Designing an antibody Fv against a DUF4286 family protein

Target, a DUF4286 family protein from Chitinophagaceae: MLIYNITMQAEWQIHDAWLLWMYETYLPYAMESGCFEKYQLVQLLETDDSEGPTYALQLYAQSKADYNRYLELYLPQIEHQSLEKWEGSLVSFATLMQVVE

Starting heavy and light variable domains: VH: DVQLQESGPSLVKPSQTLSLTCSVTGDSIEYMKLSWIRKFPGNRLEYMGYVLNERFTKYNPSLKSRISITRDTSKNQYYLDLNSVTTEDTATYYCANGSLRYWGQGTLVTVSA VL: DIVLTQSPATLSVTPGNSVSLSCRASQSIDGLLHWYQQKSHESPRLLIKAADERMSGIPSRFSGSGSGTDFTLSINSVETEDFGMYFCQQSYRGNRTFGGGTKLEIK

Predicted complex (target, then binder):
């Protein structure tokens, strides 16, 4: 089981609109791809949130092939949409992780 | 592993609502895409729709708003309601996860006067 | 909706021989075509994901190929446990649809 972890900081001014967009647009899009078995959206605590809160979106892929297919066929479109909508008010980076059994 | 099991009535009268429960064990449904599929007599499979969370569901257009898929995360169950059934809704109903990798055993529902 | 046409409807084969099952989509589906096996009184079992990705635990005699509109499931040296129904399913944008199935039976 792989986890595509996307850490996102949303400035306070966009926070409510961005969180709603995550539930109504981003998450359905990602899960519709069929590349992930489940998701989890969590807020990081004990961080500097003076500019805005920090969240982690964890997308669980059964295989490397699922993850690679998402990056190739699905990720570019939603990344483009996100950049157009939020510009510099949303900052993100991603980490690929392996569940340790 | 995730395990799914359907439960509900095996006989429903025309014009009534077909209501089924899927009980899930092995993981929390809170973060899963949760599907319903049915198999008609004659081996035709139909994807009915899914629930992702309380803000997002998606349904097969052929079911014309007769369908509702809901969940109760506290019971780790999700539900199918199909309104105004006819004999053409006679089928084996399956619950499954979003990738259609884990399936329940299926339950036959007959719609008959 | 995207229509999936499976052929042949029935395929009779002697164990040990190899077979190919066809699934044709009414439009390009970007390789997002999946294959399931369903034996009598069992739930469908996912064999091949995204045209050619064999699922863990599926024997290597099963393989998938194709792109665009034409897809093939190949079973090399059919075994007695392989008899049953085979369905293709697409997950390209919009509503998910299944093919009508191919029955693989003993000759």
């Amino acid at each position: 089981m792989l986890i595509y972890n996307i850490t996102m900081q949303a400035e306070w001014q966009i926070h409510d609109a961005w969180l709603l967009w995550m539930y109504e647009t981003y998450l359905p899009y990602a899960m519709e791809s069929g590349c992930f078995e489940k998701y989890q959206l969590v807020q990081l605590l004990e961080t500097d949130d003076s500019e805005g809160p920090t969240y982690a979106l964890q997308l669980y892929a059964q295989s490397k092939a699922d993850y690679n297919r998402y990056l190739e066929l699905y990720l570019p479109q939603i990344e483009h949409q996100s950049l157009e909508k939020w510009e510099g008010s949303l900052v993100s980076f991603a980490t690929l992780m392996q569940v340790v059994e | 592993d995730v395990q799914l099991q359907e439960s509900g009535p095996s006989l429903v009268k025309p014009s009534q609502t077909l209501s089924l429960t899927c009980s899930v064990t092995g993981d929390s449904i809170e973060y899963m895409k949760l599907s319903w599929i049915r198999k008609f007599p004659g081996n035709r499979l139909e994807y009915m729709g899914y629930v992702l969370n309380e803000r997002f569901t998606k349904y097969n257009p052929s079911l014309k708003s007769r369908i509702s898929i809901t969940r109760d995360t506290s019971k780790n169950q999700y539900y199918l309601d199909l309104n105004s059934v006819t004999t053409e809704d006679t089928a084996t109903y399956y619950c499954a996860n979003g990738s259609l990798r884990y399936w329940g055993q299926g339950t036959l529902v007959t719609v008959s006067a | 909706d995207i229509v999936l046409t499976q052929s042949p409807a029935t395929l009779s084969v002697t164990p040990g021989n190899s077979v190919s099952l066809s699934c044709r989509a009414s439009q390009s589906i970007d390789g997002l075509l999946h294959w399931y096996q369903q034996k009598s009184h069992e739930s469908p079992r996912l064999l091949i994901k995204a045209a050619d990705e064999r699922m863990s635990g599926i024997p290597s005699r099963f393989s998938g190929s194709g792109s665009g509109t034409d897809f093939t499931l190949s079973i090399n040296s059919v075994e007695t446990e392989d008899f049953g129904m085979y369905f293709c399913q697409q997950s390209y944008r919009g509503n998910r649809t299944f093919g009508g199935g191919t029955k693989l039976e003993i000759k």

Residues are numbered sequentially along each chain. All structures and binding effects here are computed predictions, and nothing has been measured.

The site includes a helical stretch of the target from L20 to E32, strand residues E37, K38 and Y39, and a patch running from Q62 to Y74. In the starting design, CDR-H2 lies against the helical stretch, CDR-H1 meets the strand, and CDR-H3 hydrogen-bonds to target E37 and Q62. The light chain reaches target E32, G34, D66 and R69. Each variant is built on and compared with the current lead, initially the starting design.

1. Problem: Light L32, in CDR-L1, only grazes target R69 and Y74. What does light L32P do? Solution: It is expected to reduce affinity. Proline keeps just a faint contact with target Y74, although heavy K33 gains a hydrogen bond to the target M31 backbone. The rigid ring may constrain the loop unfavorably.

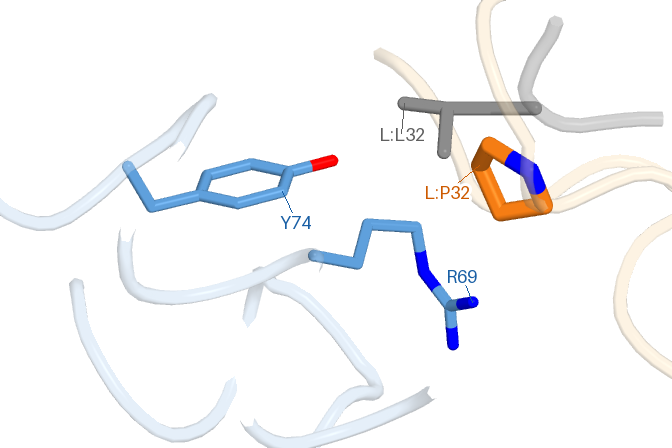
Light L32P near target R69 and Y74, with the old side chain gray, the new one orange and target residues blue. Throughout, dashed lines are the polar contacts of just the one model drawn; only those that persist from model to model count as bonds in the text.

2. Problem: Heavy Y31, in CDR-H1, makes a backbone-to-backbone hydrogen bond with target Y39 and rests against Y39 and Q40. How does heavy Y31R + light L32I, which also replaces that grazing leucine, fare? Solution: The pair is expected to lower affinity. Arginine keeps the tyrosine's contacts and hydrogen-bonds to target Q40, while isoleucine meets target R69 and L73. Repulsion between the arginine and nearby target K38 may outweigh these gains, but neither change is isolated.

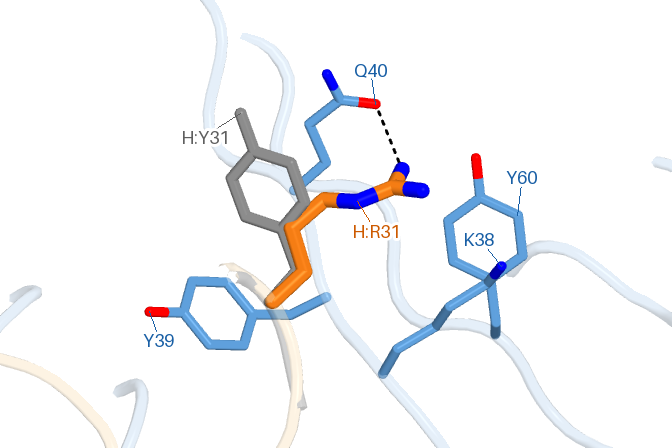
Heavy Y31R with target K38, Y39 and Q40.

3. Problem: Light S91, in CDR-L3, has no lasting contact with the target. What follows from light S91N? Solution: Predicted affinity stays about the same. Asparagine hydrogen-bonds to the target S33 backbone, but light R96 loses its bond to the target E32 backbone, so gain and loss may cancel.

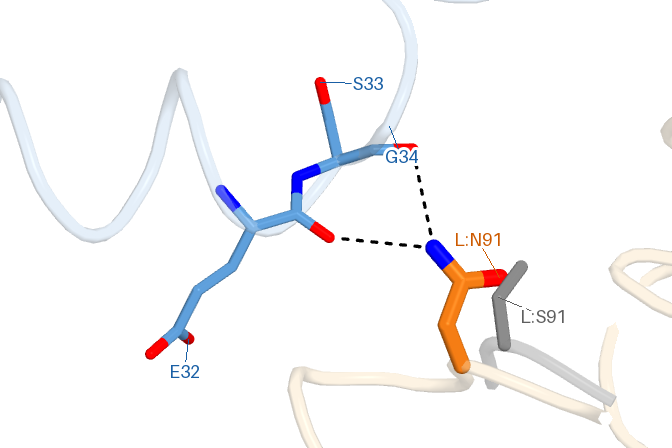
Light S91N with target E32, S33 and G34.

4. Problem: Light R96, in CDR-L3, forms a salt bridge with target E32 and hydrogen-bonds to its backbone. What is the effect of light R96F? Solution: Little change in affinity is expected. Phenylalanine only brushes the glutamate. Heavy Y50 and K58 also engage target E32, which may make the arginine dispensable.

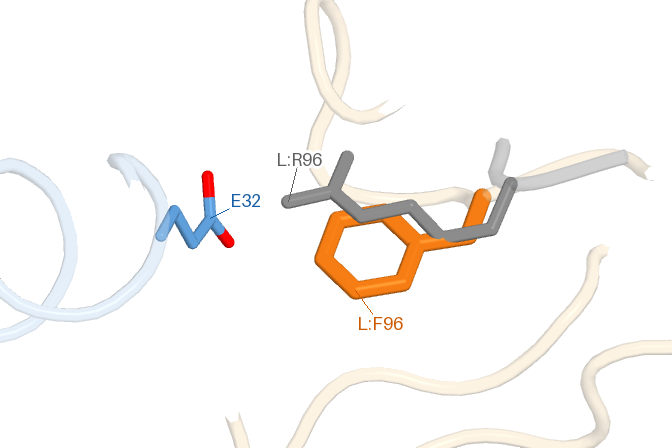
Light R96F with target E32.

5. Problem: Heavy E30 skims target Y39, while heavy Y50, in CDR-H2, lies against target E32 and hydrogen-bonds to it. What happens with heavy E30L + Y50A? Solution: Affinity is expected to hold steady. Leucine still skims Y39, alanine loses contact, and heavy L52 leaves target Y39. Heavy K33 now bridges to target E32 and heavy N53 bonds to the target Y23 backbone, possibly compensating.

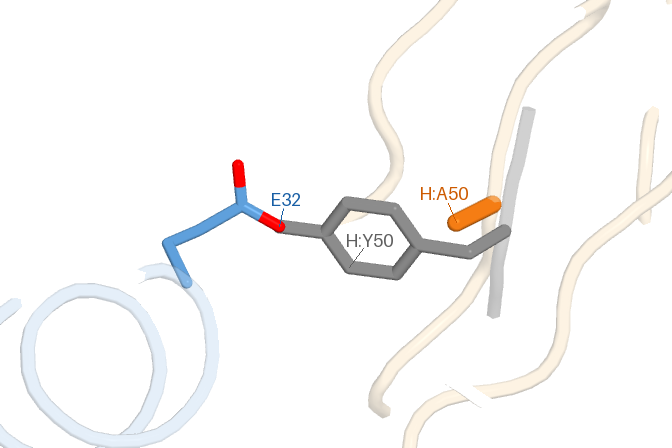
Heavy Y50A with target E32.

6. Problem: Heavy Y31 meets target Y39 through both backbone and side chain, and also touches Q40. What does heavy Y31G do? Solution: It is expected to enhance affinity, and this variant becomes the current lead. Glycine gives up the side-chain packing but keeps the backbone bond. Heavy K33 gains a bond to the target M31 backbone and heavy N53 settles against target Y23, though heavy R101 stops packing against target Q62. A smaller, more flexible residue may let the neighboring loops seat better.

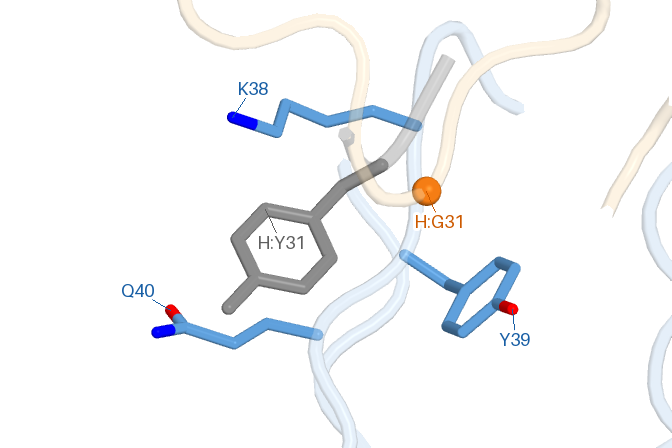
Heavy Y31G with target K38, Y39 and Q40.

7. Problem: Light S91 still lacks a steady target contact. How does light S91N behave alongside heavy G31? Solution: No real shift in affinity is expected. This time asparagine finds no lasting partner, suggesting that the position contributes little.

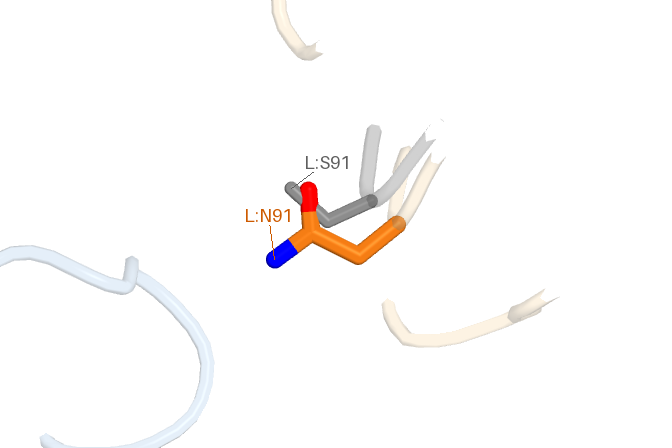
Light S91N, with no target residue close enough to draw.

8. Problem: Heavy L52, in CDR-H2, nestles among target L27, P28, M31 and Y39, while light L32 grazes target R69 and Y74. What comes of heavy L52Y + light L32Y? Solution: A large reduction in affinity is expected. The complex cannot be modelled with confidence, so the new contacts are unknown. Tyrosine may be too bulky for the hydrophobic patch around heavy 52, but the light change could also be responsible.

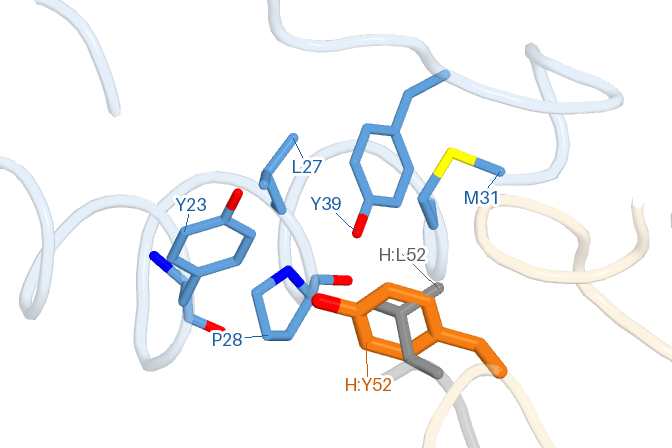
Heavy L52Y with target Y23, L27, P28, M31 and Y39.

9. Problem: Heavy Y50 bonds to target E32, and heavy F56, also in CDR-H2, rests on target P28. How does heavy Y50Q + F56Q compare? Solution: It is expected to reduce affinity. Q50 keeps the hydrogen bond, Q56 still meets the proline, and heavy K33 bridges to target E32. However, packing is lost at target Y23, L27, M31 and E32. Replacing both rings with polar side chains may loosen the fit along the helix.

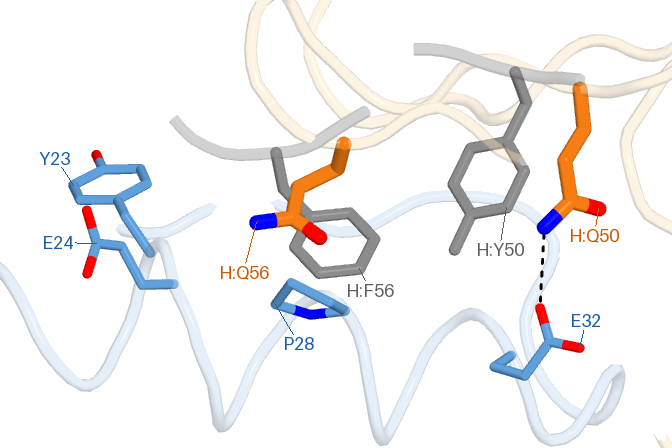
Heavy Y50Q + F56Q with target Y23, E24, P28 and E32.

10. Problem: Heavy K33, in CDR-H1, lies against target M31 and bonds to its backbone. What does heavy K33N do? Solution: Expected affinity is essentially unchanged. Asparagine preserves both interactions, so a positive charge seems unnecessary here. Heavy R101 regains packing against target Q62 as heavy N53 loses it against target Y23.

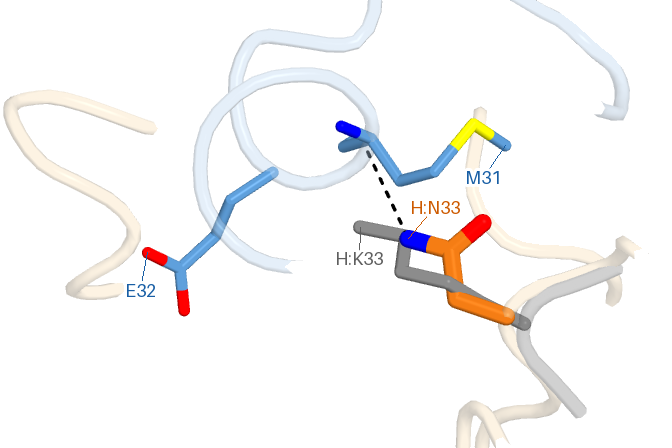
Heavy K33N with target M31 and E32.

11. Problem: Heavy Y50 engages target E32, while heavy N53, in CDR-H2, touches target Y23 and bonds to its backbone. What follows from heavy Y50V + N53S? Solution: The pair is expected to reduce affinity sharply. Neither new residue holds a contact, heavy L52 leaves target L27, and heavy R55 leaves target L20 and Y23. CDR-H2 appears to lose much of its grip, despite a new bridge from heavy K33 to target E32. Since alanine at heavy 50 is tolerated in variant 5, N53S is a suspect, though it is not tested alone.

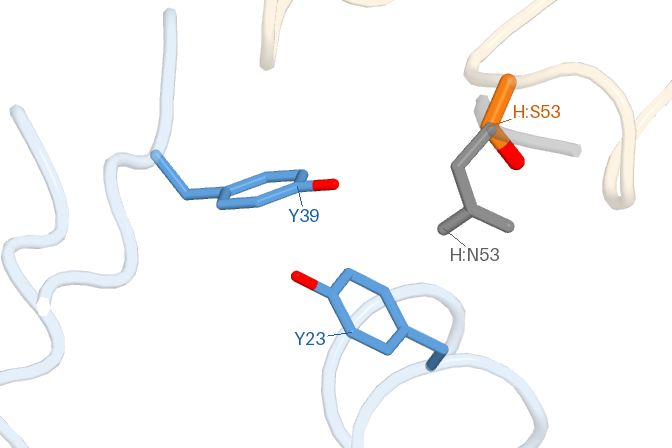
Heavy N53S with target Y23 and Y39.

12. Problem: Heavy K58, in CDR-H2, forms a salt bridge with target E32. What is the effect of heavy K58R? Solution: Affinity is expected to remain similar. Arginine keeps the bridge and adds packing, while light R96 loses its own bridge to that glutamate. The two arginines may compete for it.

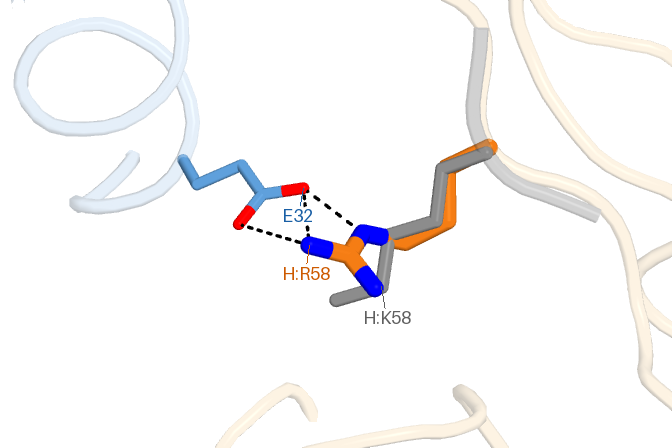
Heavy K58R with target E32.

13. Problem: Heavy G31 bonds to the target Y39 backbone, and heavy R101, in CDR-H3, hydrogen-bonds to target Q62. How does heavy G31Y + R101H fare? Solution: A steep drop in affinity is expected. Tyrosine recovers its packing against target Y39 and Q40, but heavy K33 leaves target M31 and heavy N53 leaves target Y23. Histidine makes no steady contact. Undoing variant 6 probably explains part of the drop, and losing the Q62 bond may add to it.

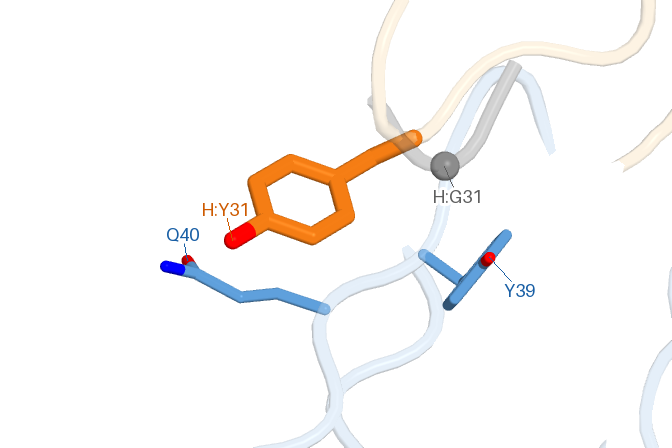
Heavy G31Y with target Y39 and Q40.

14. Problem: Heavy Y50 bonds to target E32. Light E53, in CDR-L2, bridges to target R69 but sits near the like-charged target D66. What happens with heavy Y50H + light E53S? Solution: The pair is expected to leave affinity about level. Histidine keeps the hydrogen bond, while serine sheds attraction and repulsion together. New salt bridges, from heavy K33 to target E32 and light K49 to target E37, may offset lost packing at target L20 and L27.

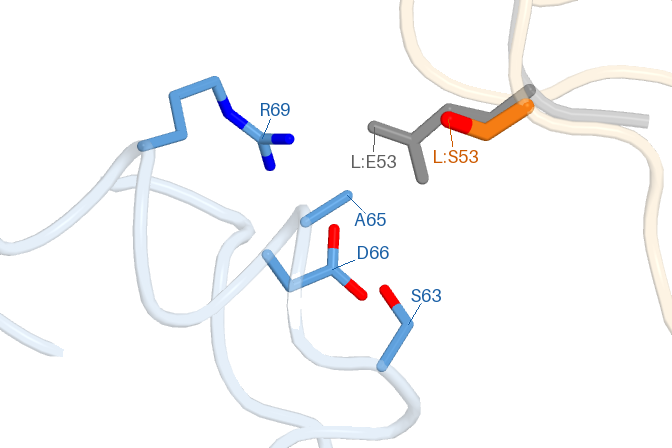
Light E53S with target S63, A65, D66 and R69.

15. Problem: Heavy S28, in CDR-H1, lightly touches target K38, and heavy Y50 both packs and bonds with target E32. What does heavy S28N + Y50F do? Solution: It is expected to weaken affinity. Asparagine stays peripheral, phenylalanine packs without a hydrogen bond, and heavy L52 leaves target L27. A nonpolar ring may suit the glutamate poorly. The lost bond cannot be the whole explanation, since variant 5 also lacks it.

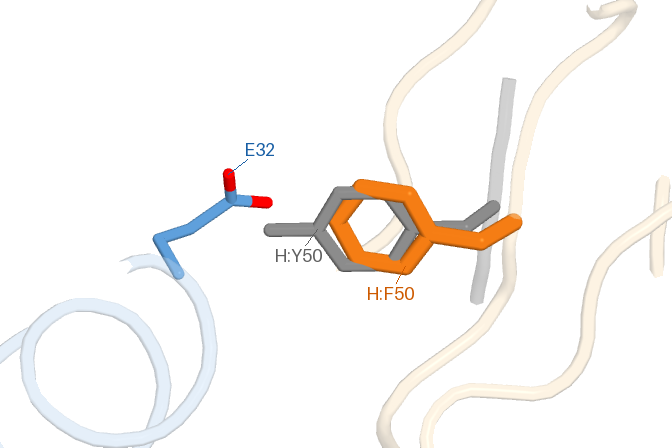
Heavy Y50F with target E32.

16. Problem: Heavy S28 sits at the edge of the interface by target K38. What comes of heavy S28W? Solution: No appreciable effect on affinity is expected. Tryptophan makes no lasting contact, so its bulk probably stays outside the interface.

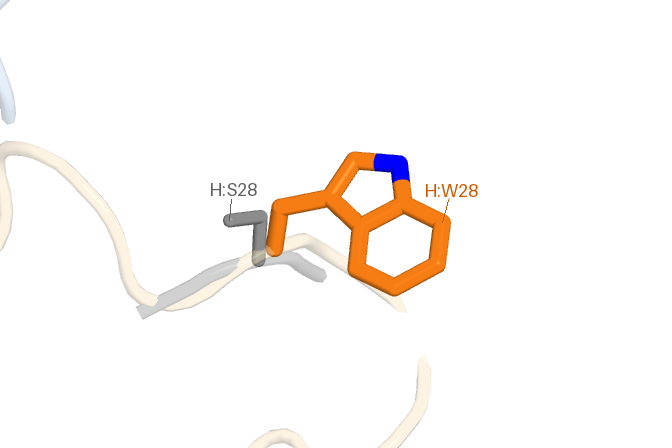
Heavy S28W, with no target residue close enough to draw.

17. Problem: Heavy M32, in CDR-H1, rests against target K38, while heavy K33 packs and bonds with target M31. How does heavy M32R + K33M compare? Solution: The pair is expected to enhance affinity and becomes the current lead. Arginine keeps the K38 packing despite their like charges, and methionine packs against target M31 without the backbone bond. Heavy F56 gains target E24, and light L32 gains target Y74. Heavy N53 loses its packing against target Y23, and salt bridges vanish from heavy D27 to target K38 and light R96 to target E32. Methionine may suit its hydrophobic neighbor better, but the mixed contacts do not fully explain the gain, and neither change is isolated.

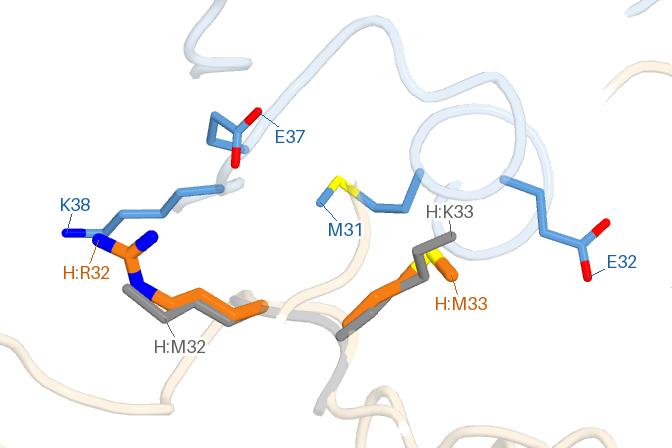
Heavy M32R + K33M with target M31, E32, E37 and K38.

The best design overall is variant 17, carrying heavy Y31G + M32R + K33M. Its predicted affinity is far higher than that of the starting design, and its interface is modelled with confidence.

Final sequences: VH: DVQLQESGPSLVKPSQTLSLTCSVTGDSIEGRMLSWIRKFPGNRLEYMGYVLNERFTKYNPSLKSRISITRDTSKNQYYLDLNSVTTEDTATYYCANGSLRYWGQGTLVTVSA VL: DIVLTQSPATLSVTPGNSVSLSCRASQSIDGLLHWYQQKSHESPRLLIKAADERMSGIPSRFSGSGSGTDFTLSINSVETEDFGMYFCQQSYRGNRTFGGGTKLEIK

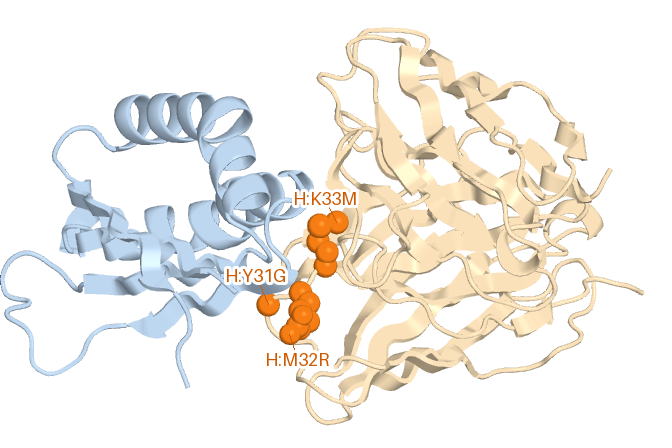
The whole final complex, with the target pale blue, the binder pale orange and side chains that differ from the start as orange spheres.

What does this target want from a binder? The predictions favor hydrophobic cover for target L27, P28, M31 and Y39, supplied by heavy L52, F56 and M33, with heavy R55 lying against target L20 and Y23. At heavy 31 they favor glycine, which keeps the backbone bond to target Y39 without a side chain. Heavy R32 is supported only in combination with M33.

Around this core, the favored design meets acidic residues with hydrogen-bond donors and positive charges. Heavy Y50 and K58 engage target E32, heavy N97 and S99 engage target E37, and light K49 engages target D66. Arginine serves about as well at heavy 58, while heavy 28, light 91 and light 96 tolerate the changes tried.

The predictions argue against proline at light 32 and a return to tyrosine at heavy 31. With less certainty, because these come from paired changes, they discourage arginine at heavy 31, bulk at heavy 52, shortening heavy N53 or R101, and replacing heavy Y50 with phenylalanine, valine or glutamine or heavy F56 with glutamine. Above all, they favor keeping CDR-H2 seated along the target helix.